The target was a DUF3368 domain-containing protein from Thermodesulfobacteriota.

Target sequence: MPRMVIINTSPIQYLHQLGLINILNSLYGKVHLPEEVSEEIEQGKLEGINLPDINSLEFINILPKQESAFNRLVRDLDKGETAVILNSLVNPGSLVVIDDFLARKVSMELNLNLTGTAGILIAAKLKGLIDSVGPYLDRLNQLGFYLAPVHRLHILRKAEE

Starting binder sequence: SIKDYIIEQLKIILKDVLSGKITEDDAKEKLKELRKLGLPKQIANVFLFIIRKLKKLGLSSEKVIDENIEFVRFQWEKFIASGASDEAYVEF

This is the structural model for those sequences.
């Protein structure tokens, strides 16, 4: 079975703002957003945040909302993060794309395959889809995506730069 | 079936941990034996996560136990059907 890739709001936002949203298609083919994430994106657009028109991206599939006892267990997470994690649990072997520290911690506790925006940039560079990661990390910082200096060094090392 | 046996043992473990009859460390030891019988690592991790969260929330009713055991059973069915690896990776 092909691996499902399930993406939270934050990676969608930053890849769009970097002009790189289409590398998701190049890396993964079809990717999936829970309906909760699509709602967060729509709300963010109404608030003036630069976010993509999800309906215009043919490689993005929307996953329907699900009820689960799991939601009670992770009330500390926002709705989009909860939905990404729940959808990964019901689709074993999937990859979750999450940037938030707490949501990443929960994902690791649940033994999920996990990456984030920086991981996508590394993968894109190693596959030849972008020339280098460094300049994009600088632009992410300017956009408000915080990277500790030690994380920048590790990301560049993983990207073979 | 061995899967049904394991699920029943998980229910017993959950009841016992939430009532204080055994510790979380005792539950981890019991899980090691169930892993030898075929319980996937992914499912054991979901179960341990449930234990920790239900203890933190102070939830121990029969309804809560049944709901979460049914969730574990459903997760295991999905895991088997998927053919997924028991190994996970973490990236940036």
């Amino acid at each position: 079975m092909p691996r499902m890739v399930i993406i939270n709001t934050s990676p969608i936002q930053y890849l769009h703002q970097l002009g790189l949203i289409n590398i998701l298609n190049s890396l993964y083919g079809k990717v999936h957003l829970p309906e909760e994430v699509s709602e967060e994106i729509e709300q963010g657009k109404l608030e003036g945040i630069n976010l993509p028109d999800i309906n215009s991206l043919e490689f993005i599939n929307i996953l329907p909302k699900q009820e689960s006892a799991f939601n009670r267990l992770v009330r500390d997470l926002d709705k989009g993060e909860t939905a990404v994690i729940l959808n990964s649990l019901v689709n074993p072997g999937s990859l979750v794309v999450i940037d938030d520290f707490l949501a990443r911690k929960v994902s690791m506790e649940l033994n999920l395959n996990l990456t984030g925006t920086a991981g996508i940039l590394i993968a894109a560079k190693l596959k030849g889809l972008i020339d280098s990661v460094g300049p994009y990390l600088d632009r992410l910082n300017q956009l408000g995506f915080y990277l500790a200096p030690v994380h920048r060094l590790h990301i560049l090392r993983k990207a073979e730069e | 079936s061995i899967k049904d046996y394991i699920i029943e043992q998980l229910k017993i473990i959950l009841k016992d941990v939430l009532s204080g009859k055994i510790t979380e460390d005792d539950a981890k030891e019991k899980l090691k034996e169930l892993r030898k019988l075929g319980l996937p690592k992914q499912i054991a991790n979901v179960f341990l996560f449930i234990i920790r969260k239900l203890k933190k929330l102070g939830l121990s009713s029969e309804k809560v136990i049944d709901e979460n055991i049914e969730f574990v059973r459903f997760q295991w069915e999905k895991f088997i059907a998927s053919g997924a690896s028991d190994e996970a990776y973490v990236e940036f």

All structures and binding outcomes described here were computed, not measured.

The first variant, F49K/K78V, greatly weakened the predicted interaction relative to the starting design, which remained the reference. In binder helix 3, Phe49 had rested among target Phe70, Leu73, Val74, Val106 and Leu110, while Lys78 in helix 4 had met target Pro92. The variant could not be placed reliably on the target. Putting a charge into that hydrophobic patch was the likeliest cause, although neither substitution was tested alone.

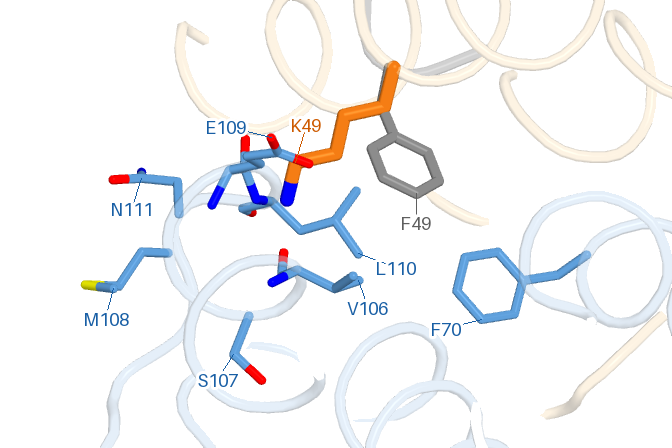
F49K laid onto the reference pose, with the old side chain gray, the new one orange and target residues, including Phe70, Val106 and Leu110, blue. Each close-up shows one of several predicted models, with close polar atoms joined by dashes; only those that persist from model to model count as bonds in the text.

Set against the reference, L54I/E67K/F92V was far inferior in modelled binding. The binder's terminal Phe92 had contacted target Ala118, Ile122, His154, Ile155 and Lys158. Of these, valine reached only Ile122, and a backbone hydrogen bond to target Gly116 also disappeared, suggesting that the pocket needed a larger side chain. Binder Ile54 only grazed target Leu73, and Lys67 lost the glutamate's faint contact with target Arg72.

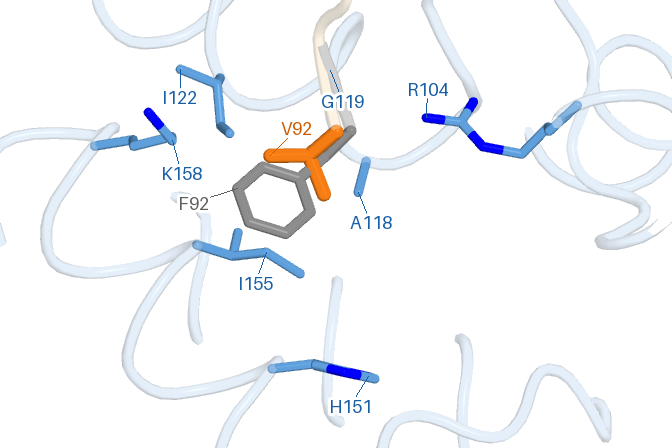
F92V beside target Ala118, Ile122, Ile155 and Lys158.

Applied to the reference, K53Y/Y89Q/V90I disfavored predicted binding. In the binder's C-terminal tail, Gln89 kept the backbone hydrogen bonds but gave up the tyrosine's hydrogen bond to target Arg3 and its packing against Leu95 and Asn113. Binder Ile90 met the same partners as valine. The losses may have outweighed the new contacts of binder Tyr53 with target Val74 and Asp76.

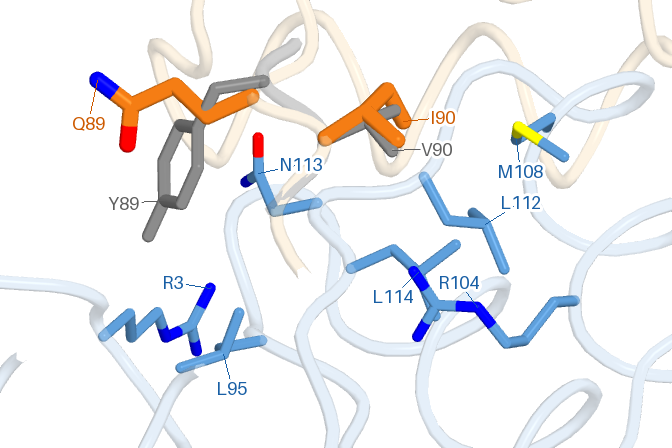
Y89Q and V90I near target Arg3, Leu95, Met108, Asn113 and Leu114.

For S82D/A88Y/V90I, the computed effect on binding was strongly unfavorable. Binder Asp82, in helix 4, exchanged contact with target Pro92 for a salt bridge to Arg3. However, the bulky Tyr88 only brushed target Asn111, where alanine had fitted closely, and Ile90 lost its packing against target Leu114. Binder Gln42 also let go of target Leu110 and Asn111. The new charge pair apparently could not compensate.

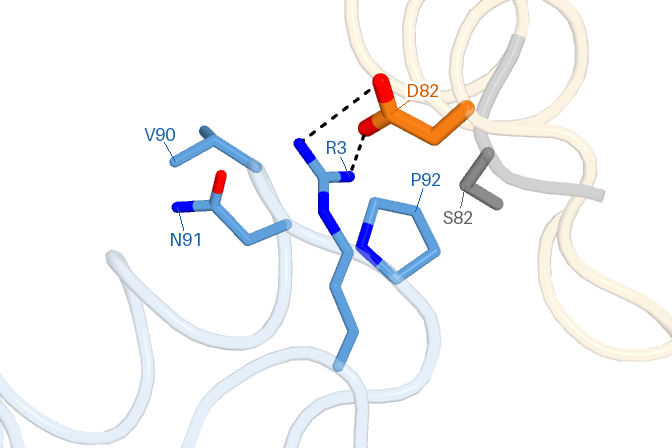
S82D near target Arg3 and Pro92.

K41A/Q42V was predicted to be a large setback. In binder helix 3, Gln42 had hydrogen-bonded to target Asn111 and the backbone of Leu110, whereas Lys41 had only skimmed Asn111. Neither replacement held a steady contact, and the tail lost backbone hydrogen bonds to target Asn111 and Arg104. Valine, short and nonpolar, probably could not stand in for the glutamine amide.

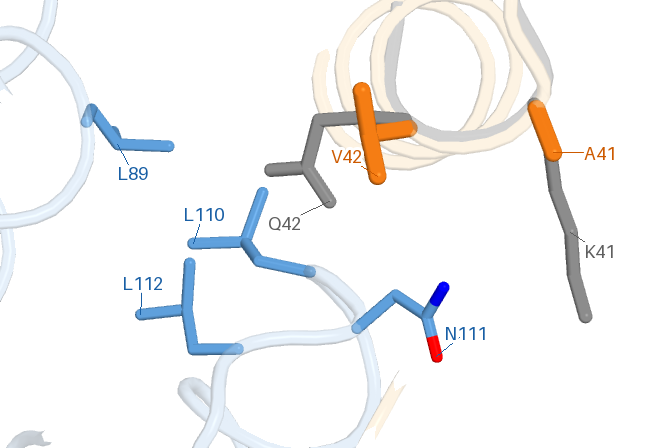
K41A and Q42V beside target Leu110 and Asn111.

E87H/F92I gave what was expected to be a worse binder. In the tail, His87 remained as marginal to target Asn113 as glutamate had been. Binder Ile92 preserved the backbone hydrogen bonds and the contacts with target His154 and Ile155, but no longer reached Ala118, Ile122 or Lys158. A branched aliphatic group seemed to fill this pocket less well than a ring.

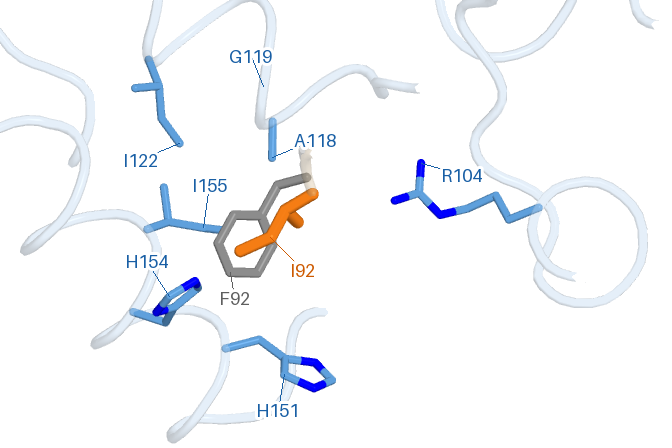
F92I among target Ala118, Ile122, His154 and Ile155.

The substitutions F49Y/K56R/F71K sharply weakened the modelled interaction, and no dependable bound arrangement emerged. Binder Phe49 and Phe71, from helices 3 and 4, had both leaned against target Phe70, while Lys56 had lacked a stable partner. Adding a hydroxyl and a charge to this nonpolar cluster plausibly made it costly to bury, though the two effects could not be separated.

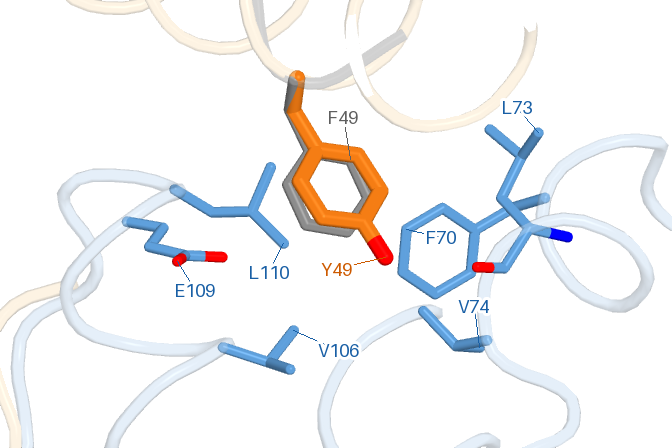
F49Y laid onto the reference pose, near target Phe70, Leu73, Val74 and Leu110.

Compared with the reference, F74E/E91D was superior in predicted binding and became the new reference. In the tail, the shorter Asp91 kept the backbone hydrogen bonds to target Arg104 and Leu114 and traded contact with Thr115 for a salt bridge to Lys158. In helix 4, Glu74 replaced a ring that had scarcely met target Val90. Either substitution could have helped, and the gain came even though binder Gln42 lost its hydrogen bonds.

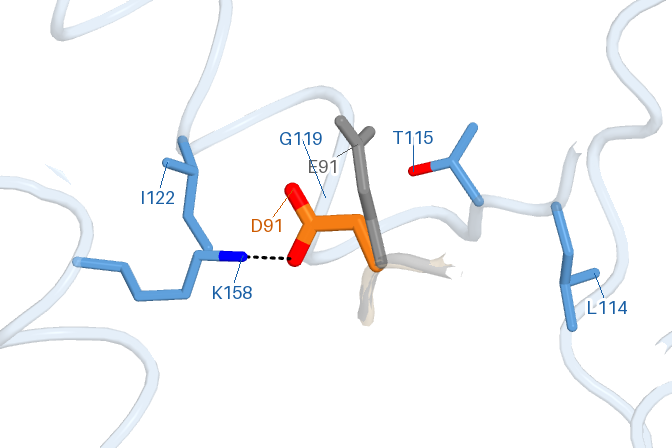
E91D beside target Leu114, Thr115 and Lys158.

Introduced into this reference, K41L/L59R/F92I strongly disfavored computed binding. Binder Ile92 made no lasting contact with the target, leaving the phenylalanine's pocket vacant, and Leu41 lost the lysine's contact with target Asn111. In a binder loop, Leu59 had lain against target Arg72, whereas Arg59 sat near the like charge of target Arg75. Both lost packing and repulsion may have contributed.

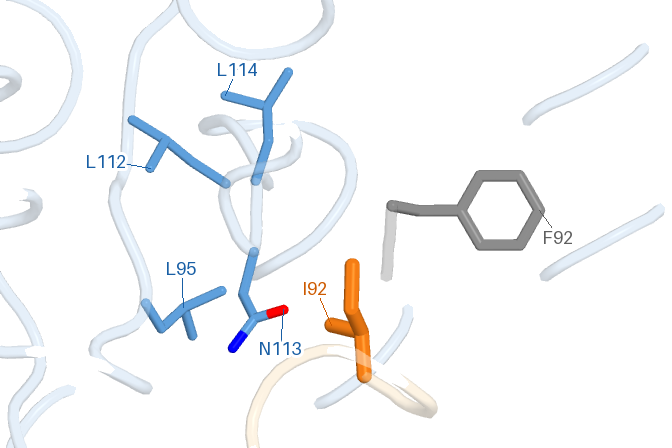
F92I, with the old binder laid onto the new pose, near target Leu95, Leu112, Asn113 and Leu114.

The predicted effect of N45K/L54M/F92W was favorable for binding, and all three substitutions were carried forward. Binder Trp92 retained target Ala118, His151, His154 and Ile155, and reached Ile122 in place of Lys158. In helix 3, Lys45 kept target Asn111 but not Leu110, Met54 loosened its contact with target Leu73, and Gln42 recovered its hydrogen bonds. The broad indole ring was a plausible, though unproven, source of the gain.

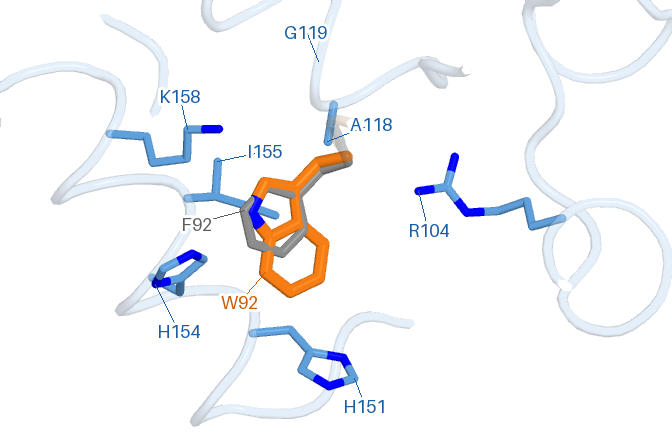
F92W among target Ala118, His151, His154 and Ile155.

L57N/F71H/Q75N was modelled as a major setback. Binder Asn57 and Asn75 formed hydrogen bonds to the target backbone at Arg72 and Leu89, respectively, and His71 still met target Phe70. Yet the packing of binder Leu57 against target Leu73 was gone, and a more polar ring now faced Phe70. Polar groups must shed water to enter an interface, and the new bonds probably did not repay that cost.

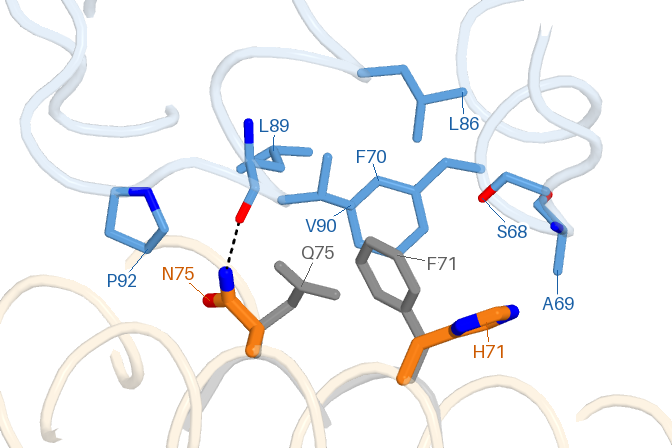
F71H and Q75N near target Phe70, Leu86 and Leu89.

Q42M/K45I yielded a much poorer binder in the prediction. Binder Met42 could not reproduce the glutamine's hydrogen bonds to target Leu110 and Asn111 and only grazed Leu86, while Ile45 contacted target Leu110 instead of Asn111. Contacts with target Asp76, Pro92 and Asn113 were lost elsewhere, suggesting that these polar helix 3 residues had helped to position the whole binder.

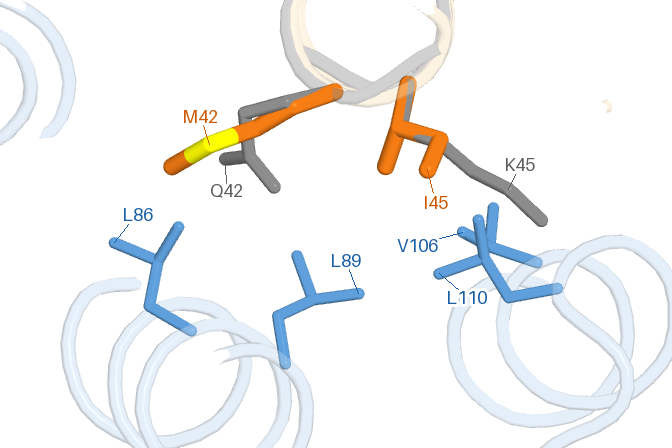
Q42M and K45I, with the old binder laid onto the new pose, near target Leu86, Leu89, Val106 and Leu110.

With K41Q/F49H/K56E, the computed interaction became far weaker. Binder His49 kept target Phe70 and Leu110 and hydrogen-bonded to the backbone of Leu73, but lost Val74, Val106 and Glu109. Binder Glu56 brought a negative charge close to target Asp76. Poorer hydrophobic coverage and repulsion probably outweighed a new hydrogen bond from binder Gln41 to target Asn111.

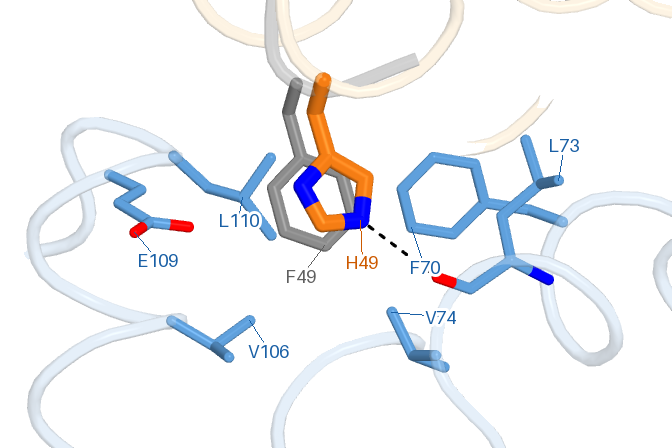
F49H among target Phe70, Leu73, Val74, Val106 and Leu110.

When K53Q/Q75V was set against the reference, its predicted binding was superior, and it took over as the reference. Binder Gln53 stayed against target Leu73 and hydrogen-bonded to its backbone, while the salt bridge to target Asp76 passed from binder Lys53 to Lys56. Binder Val46 and Leu57 gained contacts with target Leu110 and Arg75, respectively. Val75 touched target Leu89 and Pro92 only lightly, so better seating of helix 3 was a reasonable explanation, whichever substitution produced it.

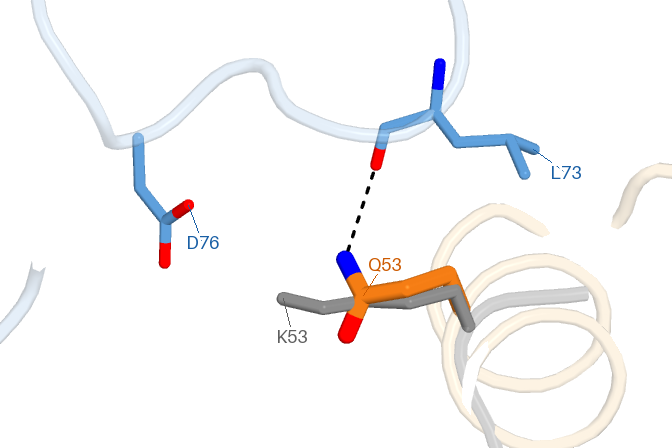
K53Q beside target Leu73 and Asp76.

Applied to that reference, L57M/W92Y was about neutral for modelled binding and was not retained. Binder Met57 kept the leucine's partners and added target Arg72. Binder Tyr92 lost target Ile122 and the backbone bond to Arg104, but reached Lys158 and hydrogen-bonded to His154, while neighboring Asp91 packed less closely. The gains and losses appeared to cancel.

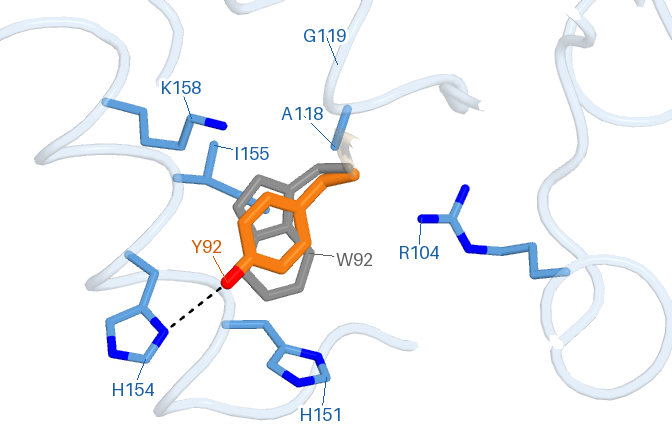
W92Y among target Ala118, His151, His154 and Lys158.

For Y89H/W92Y, the predicted effect on binding was also roughly neutral, and the reference stood. Binder His89 lost the tyrosine's packing against target Asn113 but preserved the backbone hydrogen bonds to Asn113 and Leu114. Binder Tyr92 again hydrogen-bonded to target His154, and Ala88 gained contact with target Leu112. Both substituted positions seemed to tolerate a different aromatic ring.

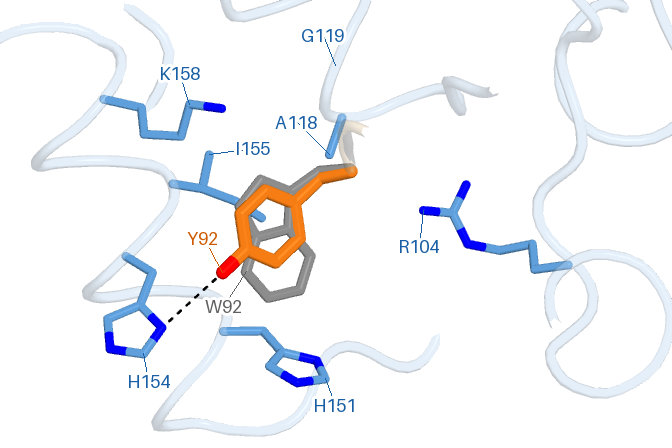
W92Y beside target Arg104, His151, His154 and Ile155.

The best design overall therefore carried N45K/K53Q/L54M/F74E/Q75V/E91D/F92W and was predicted to bind far better than the starting design, with a confidently modelled interface.

Final binder sequence: SIKDYIIEQLKIILKDVLSGKITEDDAKEKLKELRKLGLPKQIAKVFLFIIRQMKKLGLSSEKVIDENIEFVREVWEKFIASGASDEAYVDW

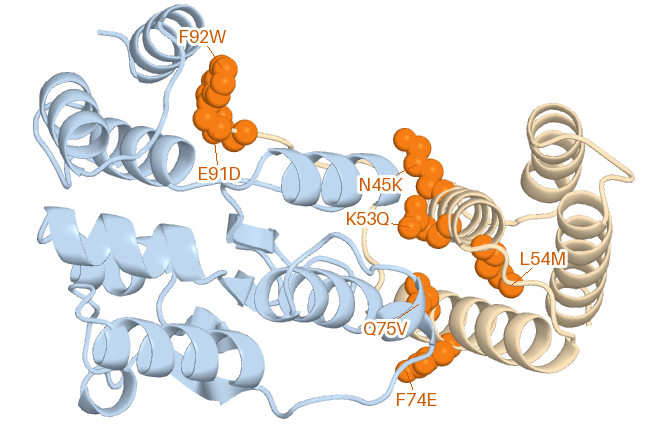
The whole final complex, with the target pale blue, the binder pale orange and the side chains that differ from the start shown as orange spheres.

Taken together, the predictions favored a binder with two aromatic anchors, although substitutions always came in groups and individual roles remained inferences. One anchor was binder Phe49, supported by Phe71 and a nonpolar residue at position 57, on the target surface formed by Phe70, Leu73, Val74, Val106 and Leu110. The other was a large ring at binder position 92, tryptophan or comparably tyrosine, in the pocket around target Ala118, His151, His154 and Ile155.

Around these anchors, the predictions favored well-matched polar groups. Binder Gln42 hydrogen-bonded to target Leu110 and Asn111, binder Gln53 to the backbone of target Leu73, and the tail backbone to target Asn113, Leu114 and Gly116. Binder Asp91 and Lys56 paired with target Lys158 and Asp76, respectively.

The predictions disfavored variants with more polar side chains at binder positions 49 and 71, branched aliphatic residues at 92, nonpolar residues at 42, or like charges beside target Arg75 and Asp76. An added hydrogen bond or salt bridge generally did not rescue predicted binding when a hydrophobic anchor had been compromised.